Biochemist: The target is a substrate-binding domain-containing protein from Actinomycetes, possibly just one domain of it: MSGERAMRRLLERRPDVDAVLAASDQMAVGALGALRRAGRRVPDDVAVVGFDDAPVARQVRPRLTTVRQPAEDLGARLARELRACTGGRPNTERGVVLRTKLIIRESG

The starting design is a 65-residue minibinder: DDDVEYDPFIVGLRLRRFSRRRRLEIYREVAQILRRALRRPPRSPEEAARVLEEIRRIRARARRQ

Where do they meet?

Structural biologist: The binder's strand pairs with the target's strand around D18 to L21, and its helix lies across target L21, V49, F51 and L102. Every structure and binding outcome here is computed, with no measurement behind it.

Biochemist: In the binder's helix, Y27 rests on target L21, V49, L102 and G108, and Q32 hydrogen-bonds to target T100. Is Y27P with Q32L a gain-of-affinity change?

Structural biologist: No, predicted affinity falls sharply, and no reliable binding pose emerges. Proline removes the ring and probably disrupts the helix, while leucine's side chain cannot hydrogen-bond. Either could be responsible.

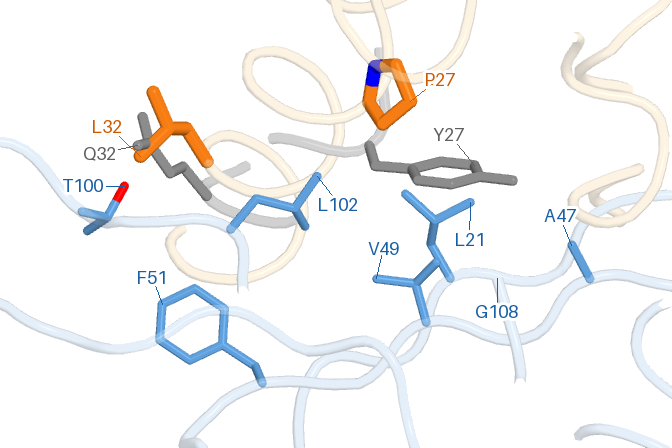
Y27P and Q32L overlaid on the earlier pose near target L21, V49, T100 and L102, with old side chains gray, new ones orange and target residues blue. Throughout, dashed lines are the polar contacts of just the one model drawn; only those that persist from model to model count as bonds in the text.

Biochemist: Strand residue L13 pairs with the backbone of target D18 and A19, and loop residue R16 salt-bridges to that D18. What do L13E and R16N do to affinity?

Structural biologist: They lower it greatly in the prediction, again leaving no dependable pose. Adding a negative charge and removing a positive one probably suits this acidic edge poorly.

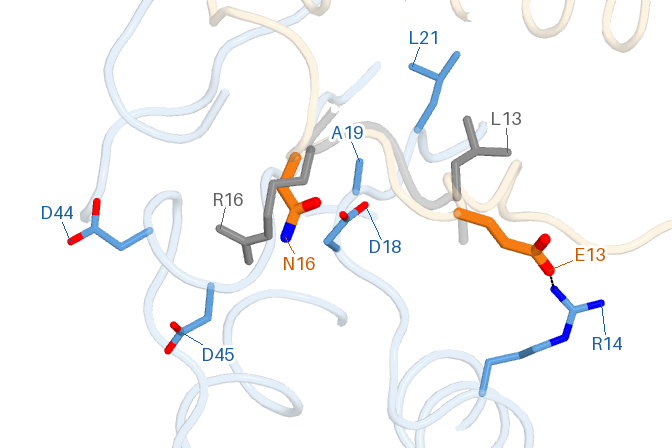
L13E and R16N near target D18, A19 and L21.

Biochemist: D1 has no consistent partner, and loop residue F9 makes a backbone hydrogen bond with target A23. Do D1Q and F9D sacrifice binding strength?

Structural biologist: No, predicted strength is preserved, and the baseline stays. Q1's backbone bonds to target R14, while D9 keeps the A23 bond and touches target M27. That backbone bond apparently needs no ring.

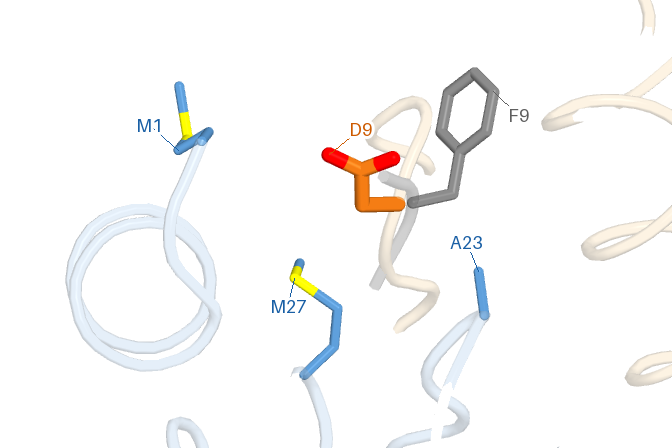
F9D beside target M1, A23 and M27.

Biochemist: Helix residue L38 also touches target A23. What happens to binding with F9H and L38F?

Structural biologist: It improves in the model, making this the baseline. H9 keeps the backbone bond and adds target M1 and M27, while F38 spreads over target A22, A23 and F51. Broader coverage of this nonpolar surface probably helps, though the credit can't be divided.

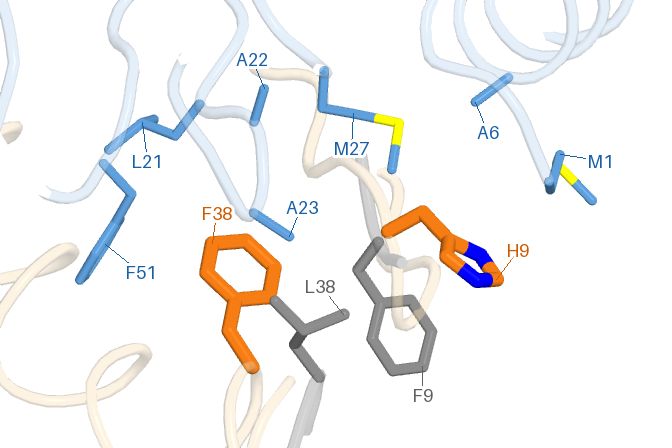
F9H and L38F around target M1, A23, M27 and F51.

Biochemist: H9 now sits there, and helix residue A31 touches target F51 and V67. Are H9F and A31F expected to increase affinity?

Structural biologist: No, a decrease is expected, so both are dropped. F9 keeps histidine's contacts and F31 adds target L21 and V49, but binder Q32 loses its bond to target T100. The bulky ring may nudge the helix out of place.

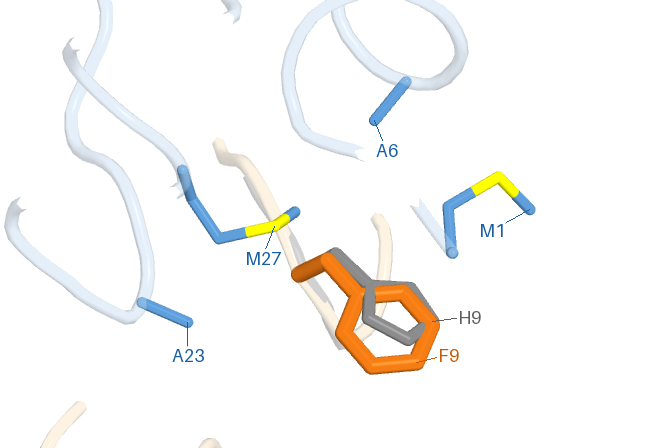
H9F near target M1, A6, A23 and M27.

Biochemist: The binder's loop residue R14 salt-bridges to target D16, and its helix residue V30 touches target L21. How do R14N and V30M alter the interaction?

Structural biologist: The predicted interaction is diminished. N14 trades the salt bridge for a hydrogen bond to D16's backbone, and M30 still just meets L21. Binder R23 also loses its bridge to target D18, so weaker charge pairing is plausible.

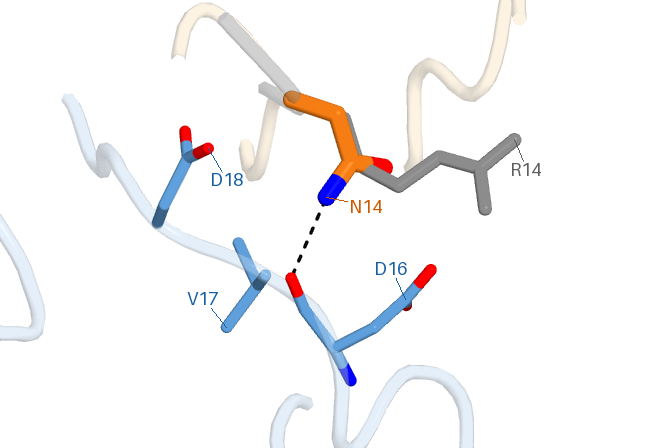
R14N beside target D16, V17 and D18.

Biochemist: Back on the baseline, H9 touches target M1 and M27, and R14 pairs with target D16. Is H9G with R14P a gain in affinity?

Structural biologist: No, computed affinity drops steeply. G9 keeps only its backbone bond, P14 merely grazes target D18, and binder L13 loses its backbone bond to D18. Proline may distort the end of the strand.

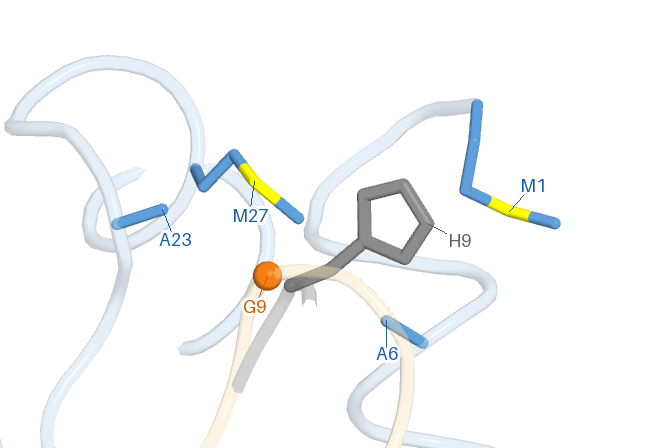
H9G near target M1, A23 and M27.

Biochemist: Strand residue I10 nestles among target A6, M7, L10, V20 and A22. L13 now touches target L21, R16's backbone bonds to target D18, and F38 covers target A22, A23 and F51. What do I10F, L13A, R16Y and F38L do to affinity?

Structural biologist: They lower it substantially, as modelled. F10 reaches further, to target G3, M27 and A31, and Y16 keeps the backbone bond, but A13 loses L21 and L38 loses A22. Those losses, or crowding by F10, may outweigh the gains.

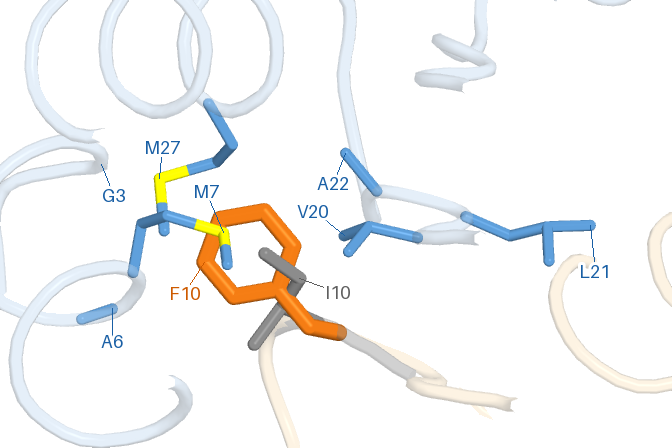
I10F among target G3, A6, M7, V20, A22 and M27.

Biochemist: Loop residue L15 bonds through its backbone to target D18, and helix residue L34 only brushes target L21 and F51. Do L15I and L34Q sacrifice strength?

Structural biologist: No, predicted strength improves, and both enter the baseline. I15 adds target A19. Q34 hydrogen-bonds to L21's backbone and lies against target L21, A22 and A23, while binder R35 regains its bonds to target A23 and D52. Glutamine may suit a strand edge with exposed backbone groups.

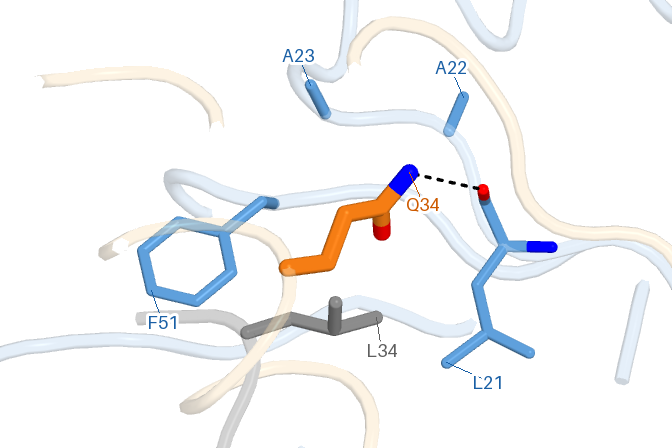
L34Q beside target L21, A22, A23 and F51.

Biochemist: Loop residue E5 salt-bridges to target R13 and R14. I10 sits by target A6, M7, L10 and V20, L13 on target L21, and helix residue R20 bonds to target G108's backbone. What happens with E5D, I10L, L13V and R20L?

Structural biologist: Modelled binding gets much weaker. The shorter D5 hardly reaches the target's arginines, the new leucine at 10 trades target L10 for A22, V13 trades L21 for A19, and L20 has no lasting partner. The losses probably add up.

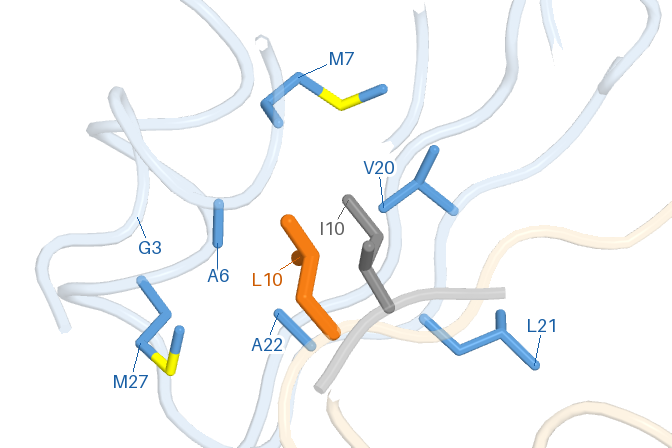
I10L among target A6, M7, V20 and A22.

Biochemist: The baseline has L13 on target L21 and F38 on target A23. Are L13K and F38Y expected to increase affinity?

Structural biologist: No, a large decrease is expected. Y38 still touches A23 and K13 keeps the strand pairing, but the L21 contact goes, as does binder E5's bridge to target R14. Lysine is probably a poor substitute against that hydrophobic side chain.

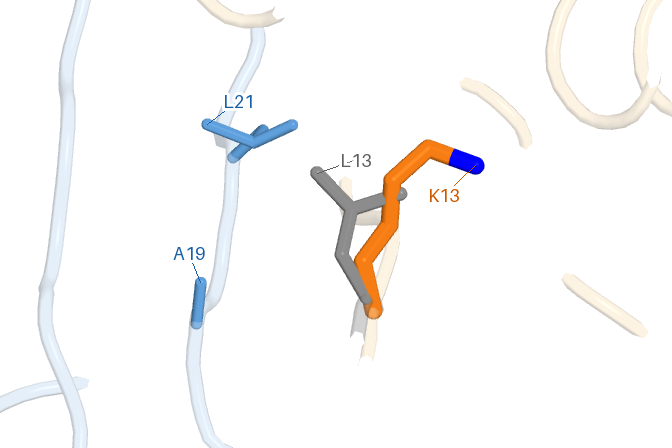
L13K beside target A19 and L21.

Biochemist: E5 pairs with target R13 and R14, strand residue V11 bonds to target L21's backbone, I15 touches target A19, and V30 touches L21. How do E5V, V11T, I15L and V30A alter the interaction?

Structural biologist: The predicted interaction is enhanced, giving a new baseline. V5 lies against target L10 and R14 without salt bridges, T11 keeps the pairing, L15 gives up A19, and A30 scarcely reaches L21. Binder D2 gains target R14, and I10 gains G3 and A22 but loses L10; Q34 loses its hydrogen bond. These contacts don't clearly explain the gain.

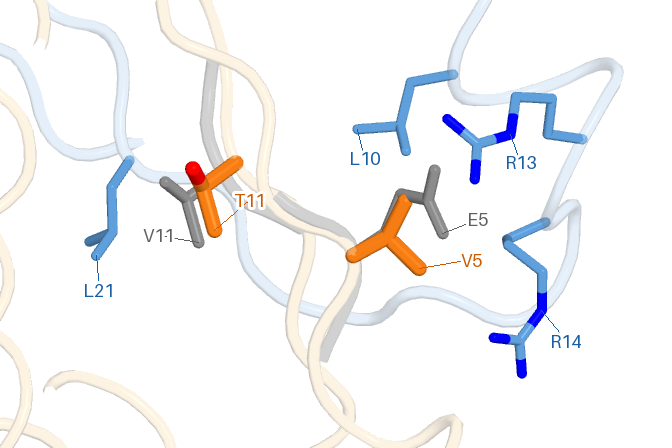
E5V and V11T near target L10, R13, R14 and L21.

Biochemist: D2 now touches target R14, and L13 still rests on target L21. Is D2L with L13R a gain in affinity?

Structural biologist: No, predicted affinity plunges, and no convincing pose remains. Every replacement of L13 so far has fared badly, suggesting that leucine's size and hydrophobicity matter, though other mutations always came along.

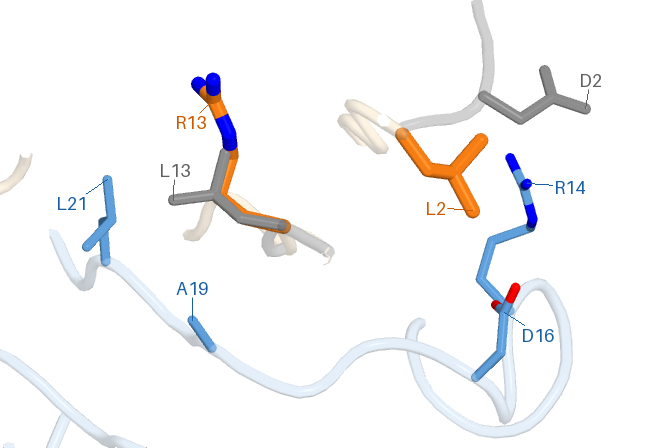
L13R and D2L near target R14, D16, A19 and L21.

Biochemist: R16 salt-bridges to target D18, and Q32 hydrogen-bonds to target T100. What do R16I and Q32M do to affinity?

Structural biologist: They lower computed affinity drastically, and the binder finds no trustworthy placement. Both put nonpolar side chains against polar partners, which probably costs more than any packing returns.

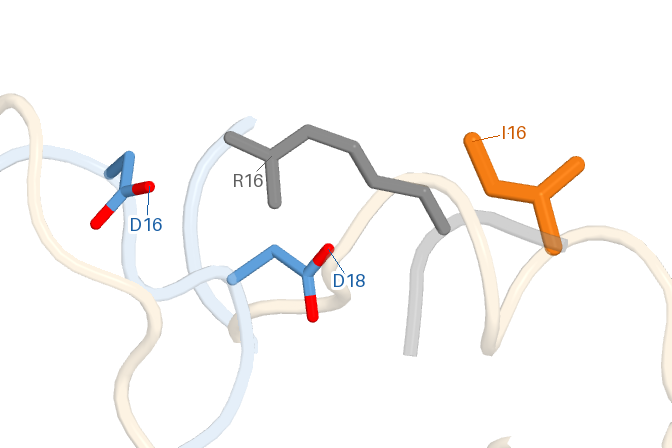
R16I overlaid on the earlier pose near target D16 and D18.

Biochemist: I10 touches target G3, A6, M7, V20 and A22, and helix residue L24 touches target L102 and I104. Do I10V and L24R sacrifice strength?

Structural biologist: No, modelled strength holds, and the baseline stands. V10 retains A6 and V20, perhaps the contacts that matter most. R24 keeps both partners, probably through the nonpolar stem of its side chain.

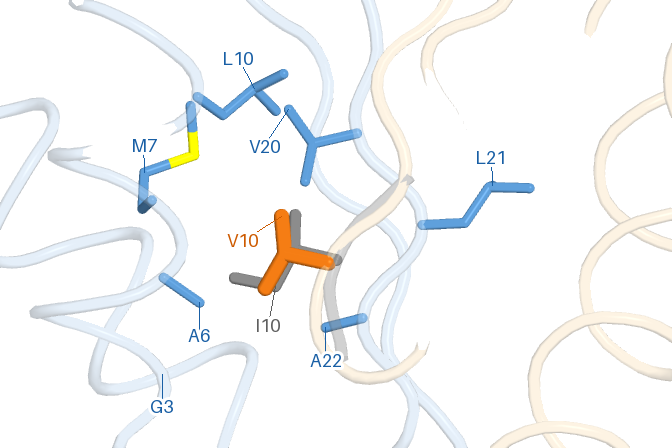
I10V among target A6, M7, V20 and A22.

Biochemist: R16 bridges to target D18, while helix residue R35 bonds to target A23's backbone, lies on F51 and bridges to D52. What happens with R16Q and R35K?

Structural biologist: Predicted binding is roughly unchanged, so neither is kept. K35 reproduces arginine's contacts. Q16 keeps only the backbone bond, so that salt bridge looks dispensable, and the earlier losses involving R16 may owe much to the accompanying mutations.

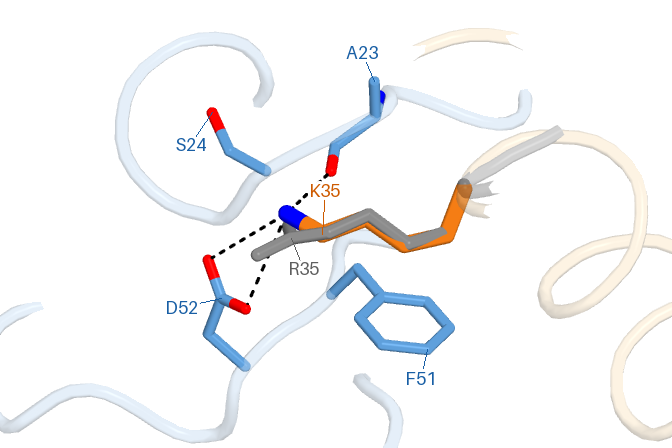
R35K beside target A23, F51 and D52.

Biochemist: A31 only skims target L21, F51 and V67, and Q34 touches target L21 and A23. Are A31S and Q34L expected to increase affinity?

Structural biologist: No, no real change is expected, and the baseline remains. S31 touches F51, and L34 keeps L21. A small side chain seems to fit at 31, and glutamine appears optional at 34 in this background.

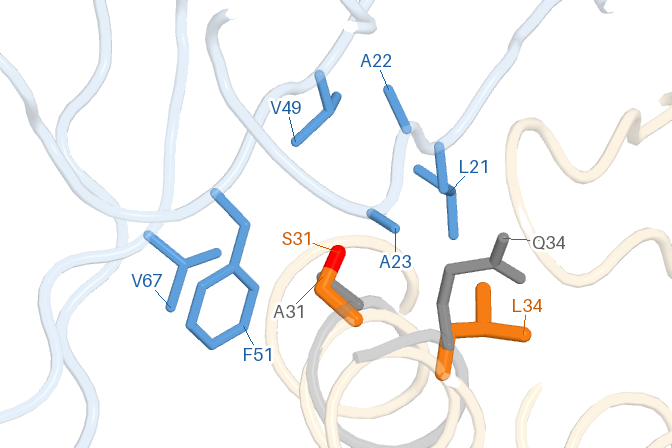
A31S and Q34L near target L21, A23, F51 and V67.

Biochemist: Helix residue R23 salt-bridges to target D18, and R35 to target D52. How do R23N and R35M alter the interaction?

Structural biologist: The predicted interaction is greatly diminished. N23 has no stable partner, and M35 keeps target F51 but loses A23 and D52. Since lysine is tolerated at 35, positive charge probably matters there, though R23N may share the blame.

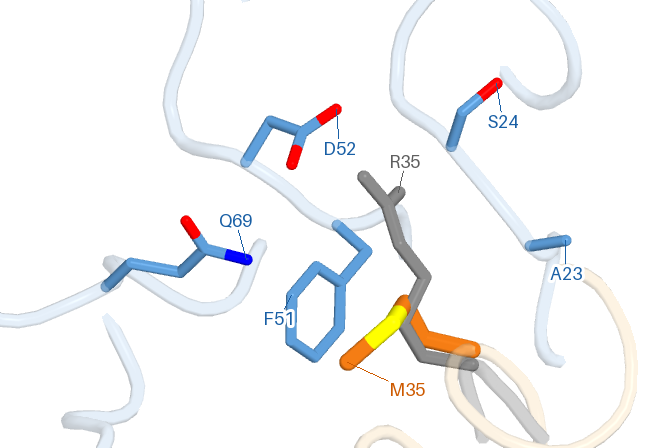
R35M beside target A23, F51 and D52.

Biochemist: Which design comes out best?

Structural biologist: The baseline carrying E5V, F9H, V11T, V30A, L34Q and L38F, with position 15 back to leucine. It is predicted to bind far better than the start, with a confidently modelled interface: DDDVVYDPHITGLRLRRFSRRRRLEIYREAAQIQRRAFRRPPRSPEEAARVLEEIRRIRARARRQ

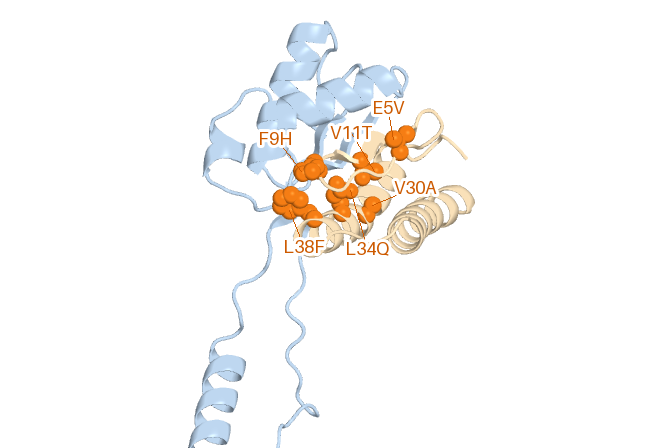
The final complex, with the target pale blue, the binder pale orange and side chains that differ from the start as orange spheres.

Biochemist: So what does this target want from a binder?

Structural biologist: The predictions favor a strand paired along target D18 to A23, with leucine at binder position 13 against target L21, and isoleucine or valine at 10 against target A6 and V20. H9 and F38 cover the surface around target A23 and M27. On the helix, they favor keeping Y27 over target V49 and L102, small residues at 30 and 31, and glutamine at 32 for target T100.

Positive side chains suit the target's acids: R14 for D16, R23 for D18, and arginine or lysine at 35 for D52. Positions 16, 24 and 34 allow some latitude.

They disfavor proline at 14 or 27, charged or smaller residues at 13, bulk at 31, and nonpolar replacements at 32 or 35. Because the mutations always come in groups, each of these preferences is an inference.